Designing a minibinder against a Bacillaceae Ig-like domain-containing protein

The target is an Ig-like domain-containing protein from Bacillaceae, possibly a single domain of it. Its site runs along an N-terminal helical stretch, where hydrophobic and polar side chains mingle, and extends onto neighbouring loops and strands.

Target sequence: MSLKEIQEKISLLNKQTETYITAINQFFMGQNKIPQDSSLLGYFTYTVNTSNDDLGENIIIGDFQIKNLSNRTVEELYLCIKVDATDAYKFSGKFYVSNFNNNNSPASYWRQFQTNEEVSDNEHWFQLIEEKQLLPMETISFSNLQIKWRNDGFYSCTVQGFIFTNMENEGISALNMINVSTKS

The starting binder has 69 residues: a long first helix, then two shorter helices joined by a loop.

Starting sequence: NKLSKEEKEYEKILKKQAEQAIKSNEKQRKLGKRYEKEYGKDAKDFNKKYPLELPEDLAEYFDIPLDDN

Predicted structure:
């Protein structure tokens, strides 16, 4: 099996899983049922635009969605977006830098968060602002997620999401991830 | 038949991507089985419409263990 064939199979598997997640979300919203043991469901919705020349810019643009499937309100919510890439990238999103963005009418519900544990440059941590809580059956978004890189030959990028709460110290992995590869 | 340095790095990244894709598939297949137990026919019909296949070929290529399908 060639590396191209492997990439295609990974892409198809992720697409199949993403289709299921989208459909199950619609199914349970229509029935008002809570079918899962886990209290939270996280997933990416995104588009990838790649350039075919060395002067071009490539971009992943999307959102990370978190749905509270429990009957309880989530008051503390944390998000880690981890980017594993073969070369440099620029990360951005709609969030406040810590210590400056405590206002009464927030443009985003997310603040950049610094953990006391070891943090690598490829992990991007956020917390829900104290003024926002996630109600039962509510969906909240980490909006305008962007990962940018320039064509400089071969490139591969994997984006993973992990959700944490004050009630569950183990991270909840997102149901999907973002996979992008350029040809060599 | 040897891989270049760049191809070796790409294959390593593809293995990470395959591991995560398989893990996500496994999580959803387990949840799908639970949905069938809790919601009966409606959930069974849903899972038939949106099947989650076992990724045997990827798992075999990278020697990644699958659950007991």
């Amino acid at each position: 099996m060639s590396l191209k064939e492997i990439q295609e199979k990974i892409s198809l598997l992720n697409k199949q899983t993403e289709t299921y997640i989208t459909a199950i979300n619609q199914f349970f919203m229509g029935q008002n049922k809570i079918p899962q043991d886990s209290s939270l469901l996280g997933y990416f919705t995104y588009t990838v635009n790649t350039s075919n020349d060395d002067l071009g810019e490539n971009i992943i643009i999307g959102d990370f969605q978190i749905k509270n499937l429990s009957n309880r309100t989530v008051e503390e919510l944390y998000l880690c977006i981890k980017v594993d890439a073969t070369d440099a990238y620029k990360f951005s999103g709609k969030f406040y830098v810590s210590n400056f963005n405590n206002n009464n009418s927030p443009a985003s519900y997310w603040r950049q968060f610094q953990t006391n544990e070891e943090v690598s440059d490829n992990e991007h941590w956020f917390q829900l602002i104290e003024e926002k809580q996630l109600l039962p059956m509510e969906t909240i978004s980490f909006s305008n997620l962007q990962i940018k890189w320039r064509n400089d030959g071969f490139y591969s990028c994997t984006v993973q999401g992990f959700i944490f709460t004050n009630m569950e110290n183990e991270g909840i992995s997102a149901l999907n991830m973002i996979n992008v590869s350029t040809k060599s | 038949n040897k891989l270049s340095k760049e191809e070796k790095e790409y294959e390593k990244i593809l293995k990470k991507q395959a591991e995560q894709a398989i893990k996500s598939n496994e999580k959803q297949r387990k949840l799908g089985k639970r949905y069938e137990k809790e919601y009966g026919k409606d959930a069974k019909d849903f899972n038939k419409k949106y099947p989650l296949e076992l990724p045997e070929d990827l798992a075999e290529y990278f020697d990644i263990p699958l659950d007991d399908n």

All structures and binding outcomes here are computed rather than measured. Each round alters the running best, initially the starting design, and substitutions always refer to the binder.

Round 1. Would L14I/I22L give a better binder than the starting design?

Prediction: No, a worse one, so it is set aside. Binder L14, in the first helix, nestles among target L3, I6, Q7 and I10, while binder I22 only grazes target L13. The variant cannot be placed reliably on the target, so its contacts offer no explanation.

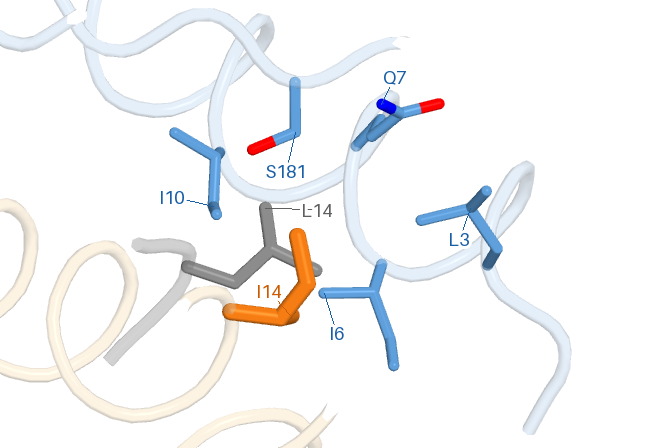
L14I beside target L3, I6, Q7 and I10, with the old side chain gray, the new one orange and target residues blue. Throughout, dashed lines are the polar contacts of just the one model drawn; the discussion ignores those that don't recur across predictions.

Round 2. Is the K23R/Y39L version a better binder than the running best?

Prediction: No, they are on par, and the running best stays. Binder Y39 lies against target F28, K33 and P35 and hydrogen bonds to the backbone of I34, whereas leucine merely brushes target F27. Binder R23 finds no lasting partner. The contacts do not explain why losing so much costs nothing overall.

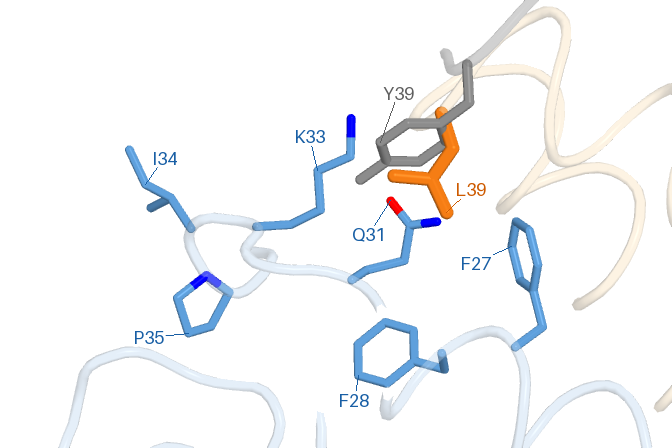
Y39L with target F27, F28, K33, I34 and P35.

Round 3. Is D42E/A43F likely to reinforce the interaction?

Prediction: Yes, likely reinforced, and both substitutions carry forward. In the binder's second helix, A43 hardly reaches target F27, but phenylalanine rests against both F27 and F28. Either acid at binder position 42 touches target F27. Added aromatic packing is the plausible source of the gain, though neither substitution is tested alone.

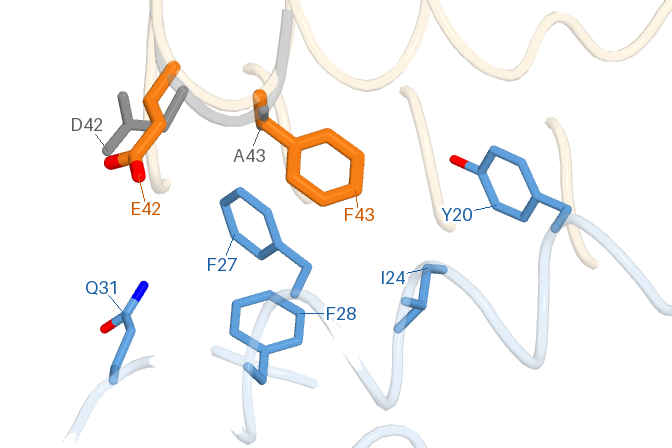
D42E/A43F near target I24, F27 and F28, with the old binder overlaid on the new pose.

Round 4. In which direction does E9A/Y10L push binding?

Prediction: Nowhere; it stays put, and the pair is not kept. Binder position 9 has no steady partner either way. Leucine at 10 keeps the contact with target L3 but cannot repeat tyrosine's hydrogen bond to Q7. The binder shifts, bringing its L31 against target I24, which may compensate.

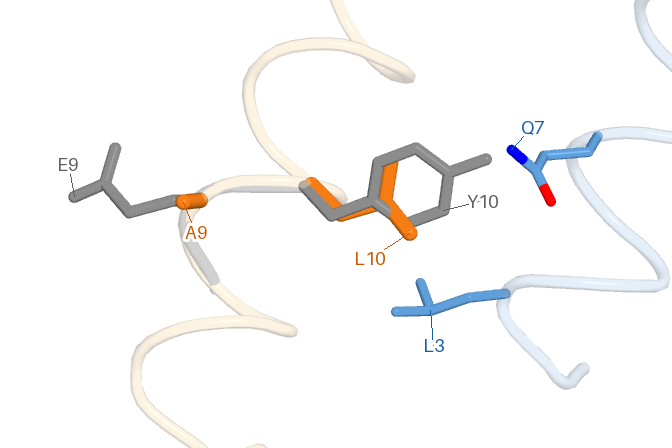
E9A/Y10L with target L3 and Q7, the old binder overlaid on the new pose.

Round 5. Which binds more strongly, Y10L/Q17E or the running best?

Prediction: Neither; they look equivalent, so nothing changes. In a shifted pose, binder L10 only skims target L3 and Q7, and binder E17 touches target I10 as glutamine does. The tyrosine at 10 again seems dispensable.

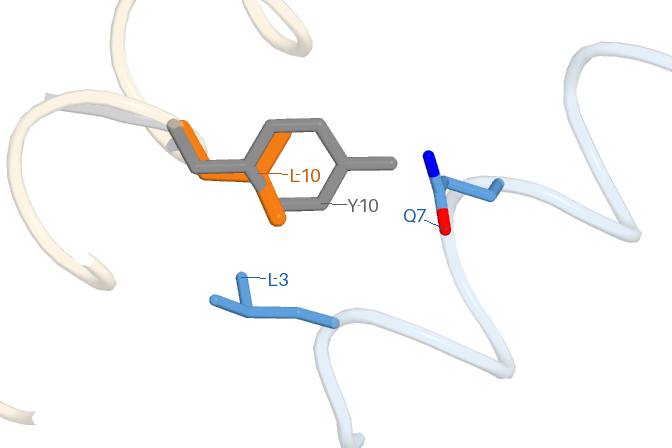
Y10L with target L3 and Q7, the old binder overlaid on the new pose.

Round 6. Would L14I/R34K give a better binder than the current one?

Prediction: No, a worse binder, and it is dropped. Binder I14 loses target I10, and binder E7 and E11 lose target L3. Lysine at 34 adds only a faint touch on target D37. Both L14I variants fare worse, suggesting that branching next to the backbone fits this helical position poorly, although each includes another substitution.

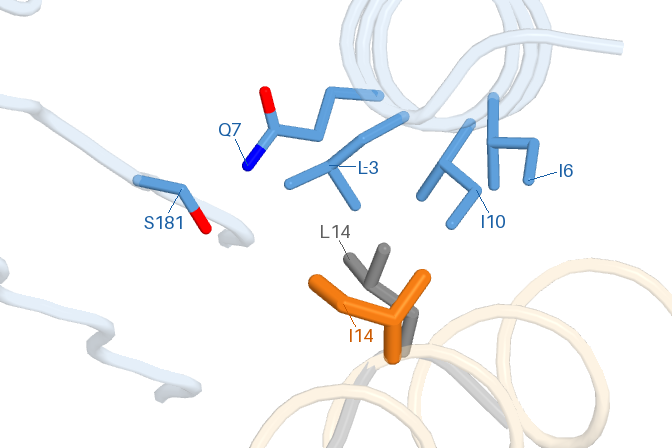
L14I among target L3, I6, Q7 and I10, with the old binder overlaid on the new pose.

Round 7. Is the Q17E/L54G version a better binder than the running best?

Prediction: Yes, far better, and it becomes the running best. In the binder's loop, L54 has no steady target contact, whereas the glycine backbone hydrogen bonds to target K9. Binder E17 keeps target I10 and adds N179, while binder I13 and K16 reach target F154 and D84, respectively. Since Q17E brings no gain in round 5, glycine's backbone freedom may be what matters, alone or together with the glutamate.

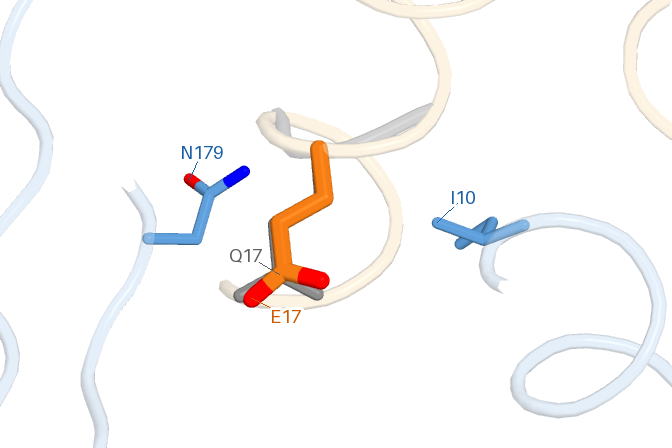
Q17E with target I10 and N179, the old binder overlaid on the new pose.

Round 8. Is E38M/E53F likely to reinforce the interaction?

Prediction: No, likely undermined severely, so neither is kept. Methionine at 38 retains target P35 but gives up the hydrogen bonds to K33 and Q36. Phenylalanine at 53 still meets target L12 and Q16 but cannot form glutamate's salt bridge with K9. Hydrophobic contact appears a poor exchange for these polar links.

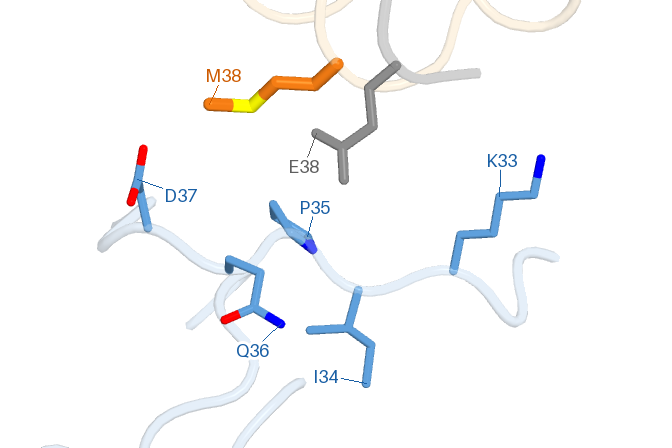
E38M beside target K33, P35, Q36 and D37.

Round 9. In which direction does Q28L/F46L push binding?

Prediction: Downward, and the running best stands. Binder L28 still touches target T17 and Y20 but lacks glutamine's hydrogen bond to T17. Binder F46 spans target Y20, A23, I24 and F27, and the smaller leucine misses I24. Either loss could account for the decline.

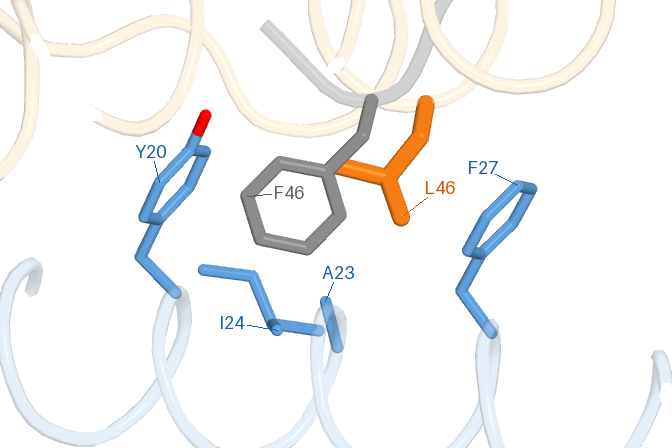
F46L against target Y20, A23, I24 and F27.

Round 10. Which binds more strongly, Y39D or the running best?

Prediction: The running best, by a wide margin, so it stays. Binder Y39 now contacts target F27, F28, Q31, K33 and P35 and hydrogen bonds to the K33 backbone. Aspartate scarcely reaches F28, the pose moves, and binder K16 loses its salt bridge with target D84. Leucine is tolerated in the earlier design of round 2, so placing a charge in this largely hydrophobic patch may matter more than removing the ring.

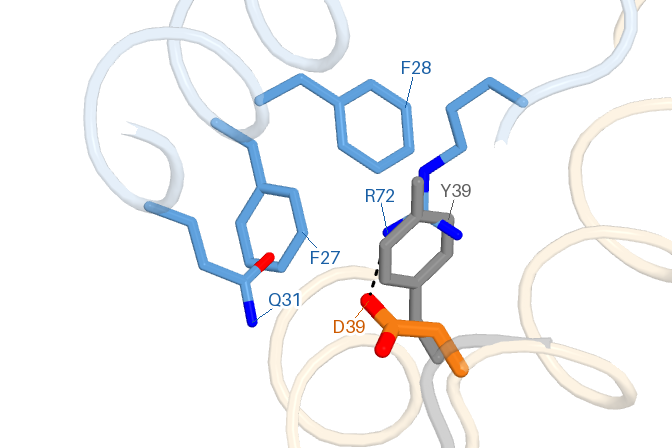
Y39D near target F27, F28 and Q31, with the old binder overlaid on the new pose.

Round 11. Would L14Y/F43Y give a better binder than the current one?

Prediction: No, an equivalent one, which is not adopted. Binder Y14 keeps leucine's partners, target L3, I6, Q7 and I10, and binder Y43 keeps target I24 and F27. Position 14 apparently accepts extra bulk, supporting the idea that isoleucine's difficulty is its shape.

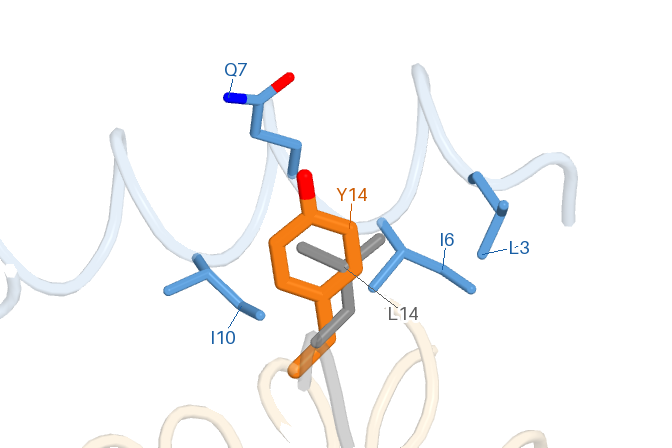
L14Y among target L3, I6, Q7 and I10.

Round 12. Is the K16P/E42N version a better binder than the running best?

Prediction: No, it is much poorer, and is discarded. Proline at 16 removes the salt bridge to target D84, and nearby binder L14 loses target I6 and Q7. Lacking a backbone amide hydrogen, proline probably also disturbs the first helix. Binder N42 still touches target F27, making it the less likely cause.

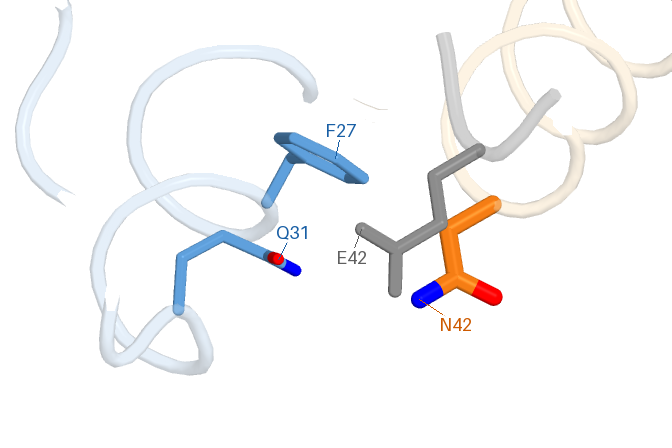
E42N with target F27 and Q31.

Round 13. Is E53D likely to reinforce the interaction?

Prediction: No, likely weakened a great deal, so glutamate stays. Aspartate preserves the charge and the backbone hydrogen bond to target Q16, but loses the salt bridge with target K9 and the contact with L12. It is just one methylene shorter, so this lone substitution suggests that the charge needs enough reach to be useful.

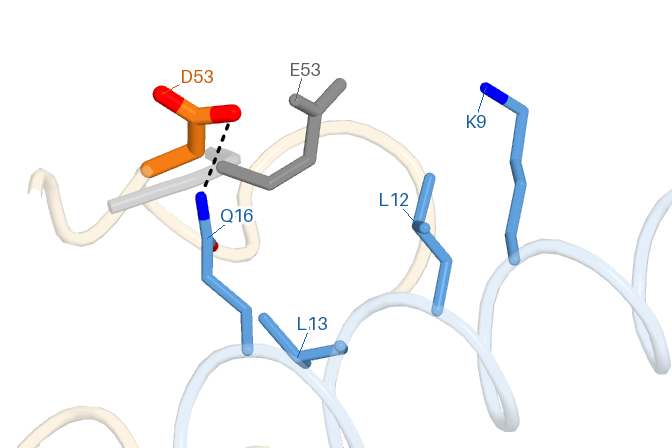
E53D with target K9, L12, L13 and Q16.

Round 14. In which direction does E38L/Y61M push binding?

Prediction: Sharply downward, and neither carries forward. Binder L38 lies against target P35, D37 and S38 without glutamate's hydrogen bonds to K33 and Q36. In the third helix, binder M61 keeps tyrosine's partners, target M1 and I6. The echo of round 8 points toward position 38, though neither round isolates it.

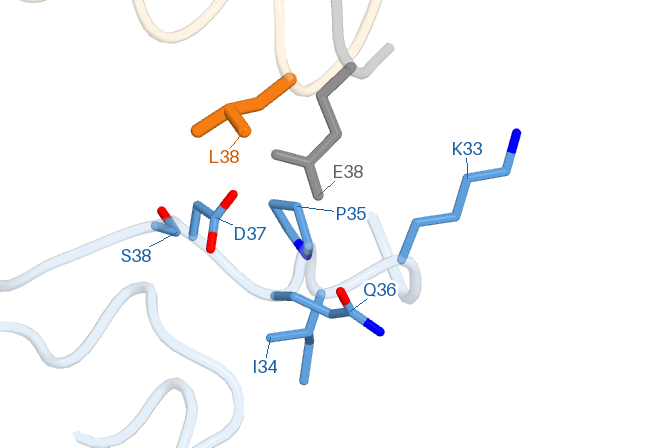
E38L beside target K33, P35, Q36, D37 and S38.

Round 15. Which binds more strongly, F43I/D57N or the running best?

Prediction: The running best, by far, and it remains in place. Binder F43 covers target I24 and F27, and binder D57 forms a salt bridge with target K9. Removing the ring and the charge could harm both patches, but the variant's placement is too uncertain to tell.

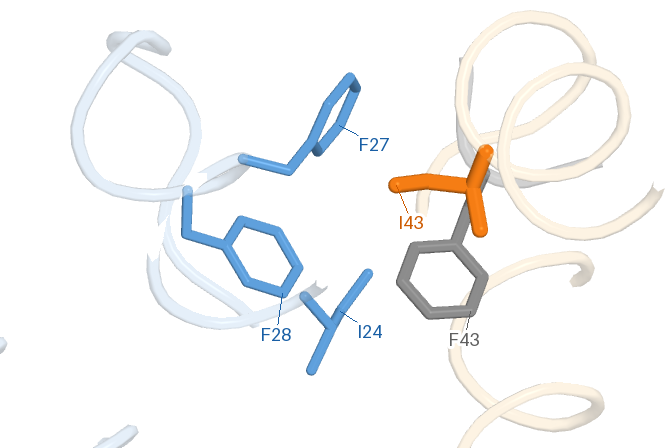
F43I with target I24, F27 and F28.

Round 16. Would E7S/G54P give a better binder than the current one?

Prediction: No, a far worse one, so it is dropped. The short serine at 7 almost loses target L3, and proline at 54 loses the backbone hydrogen bond to target K9. The binder shifts and gives up target F154 and D84, both gained in round 7. The loop may need a conformation open to glycine but difficult for leucine or proline.

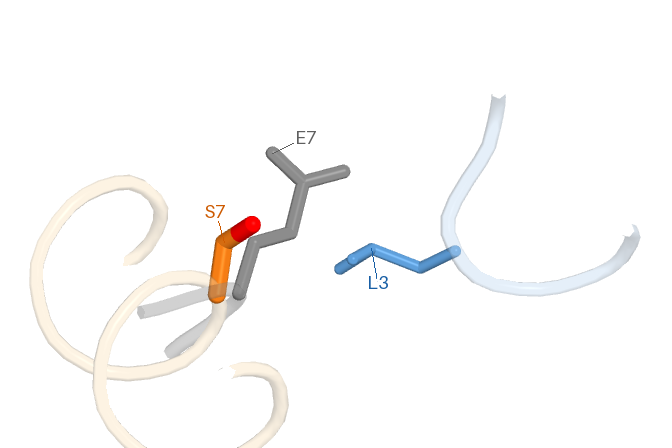
E7S beside target L3, with the old binder overlaid on the new pose.

Round 17. Is the Q20L version a better binder than the running best?

Prediction: Yes, it is the better binder, and it is kept. Leucine at 20 gives up glutamine's hydrogen bond to target Q160 but stays against Q160 and M177. A nonpolar side chain may suit the methionine better, and leucine favors helices, though no new contact explains the gain.

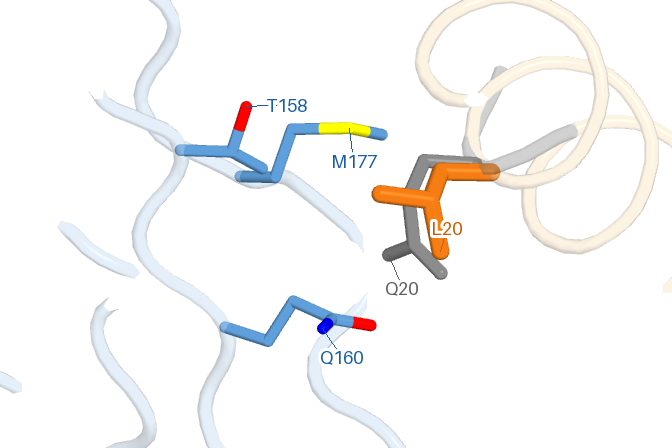
Q20L with target T158, Q160 and M177.

The overall best design carries Q17E/Q20L/D42E/A43F/L54G. It is predicted to bind far better than the start, with a confidently modelled interface.

Final sequence: NKLSKEEKEYEKILKKEAELAIKSNEKQRKLGKRYEKEYGKEFKDFNKKYPLEGPEDLAEYFDIPLDDN

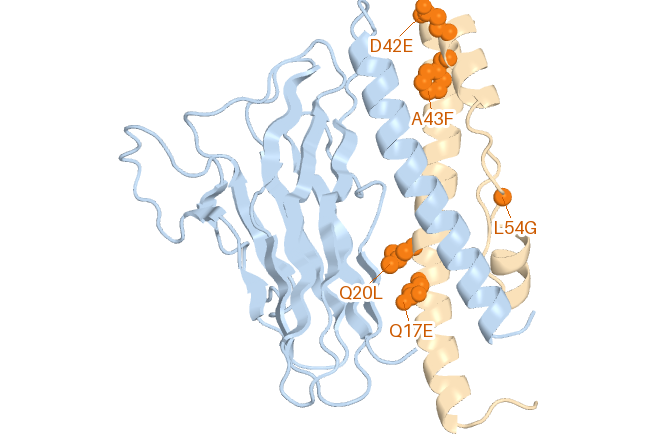
The whole final complex, with the target pale blue, the binder pale orange and the side chains that differ from the start as orange spheres.

For this target, the predictions favor hydrophobic side chains along the helical stretch: leucine or tyrosine at binder 14 against target L3, I6 and I10, and aromatic rings at binder 39, 43 and 46 around target F27. They also favor leucine at binder 20 beside target M177. Binder position 10 is more forgiving.

The favored polar features are a long acidic side chain at binder 53 facing target K9 and, on the weaker evidence of paired substitutions, binder G54 and D57 at that same lysine, binder K16 opposite target D84, binder Q28 at target T17, and binder E38 along the target loop.

The predictions argue most directly against aspartate at binder 39 or 53. More tentatively, they favor avoiding isoleucine at 14 or 43, proline at 16 or 54, and hydrophobic replacements for the glutamates at 38 and 53.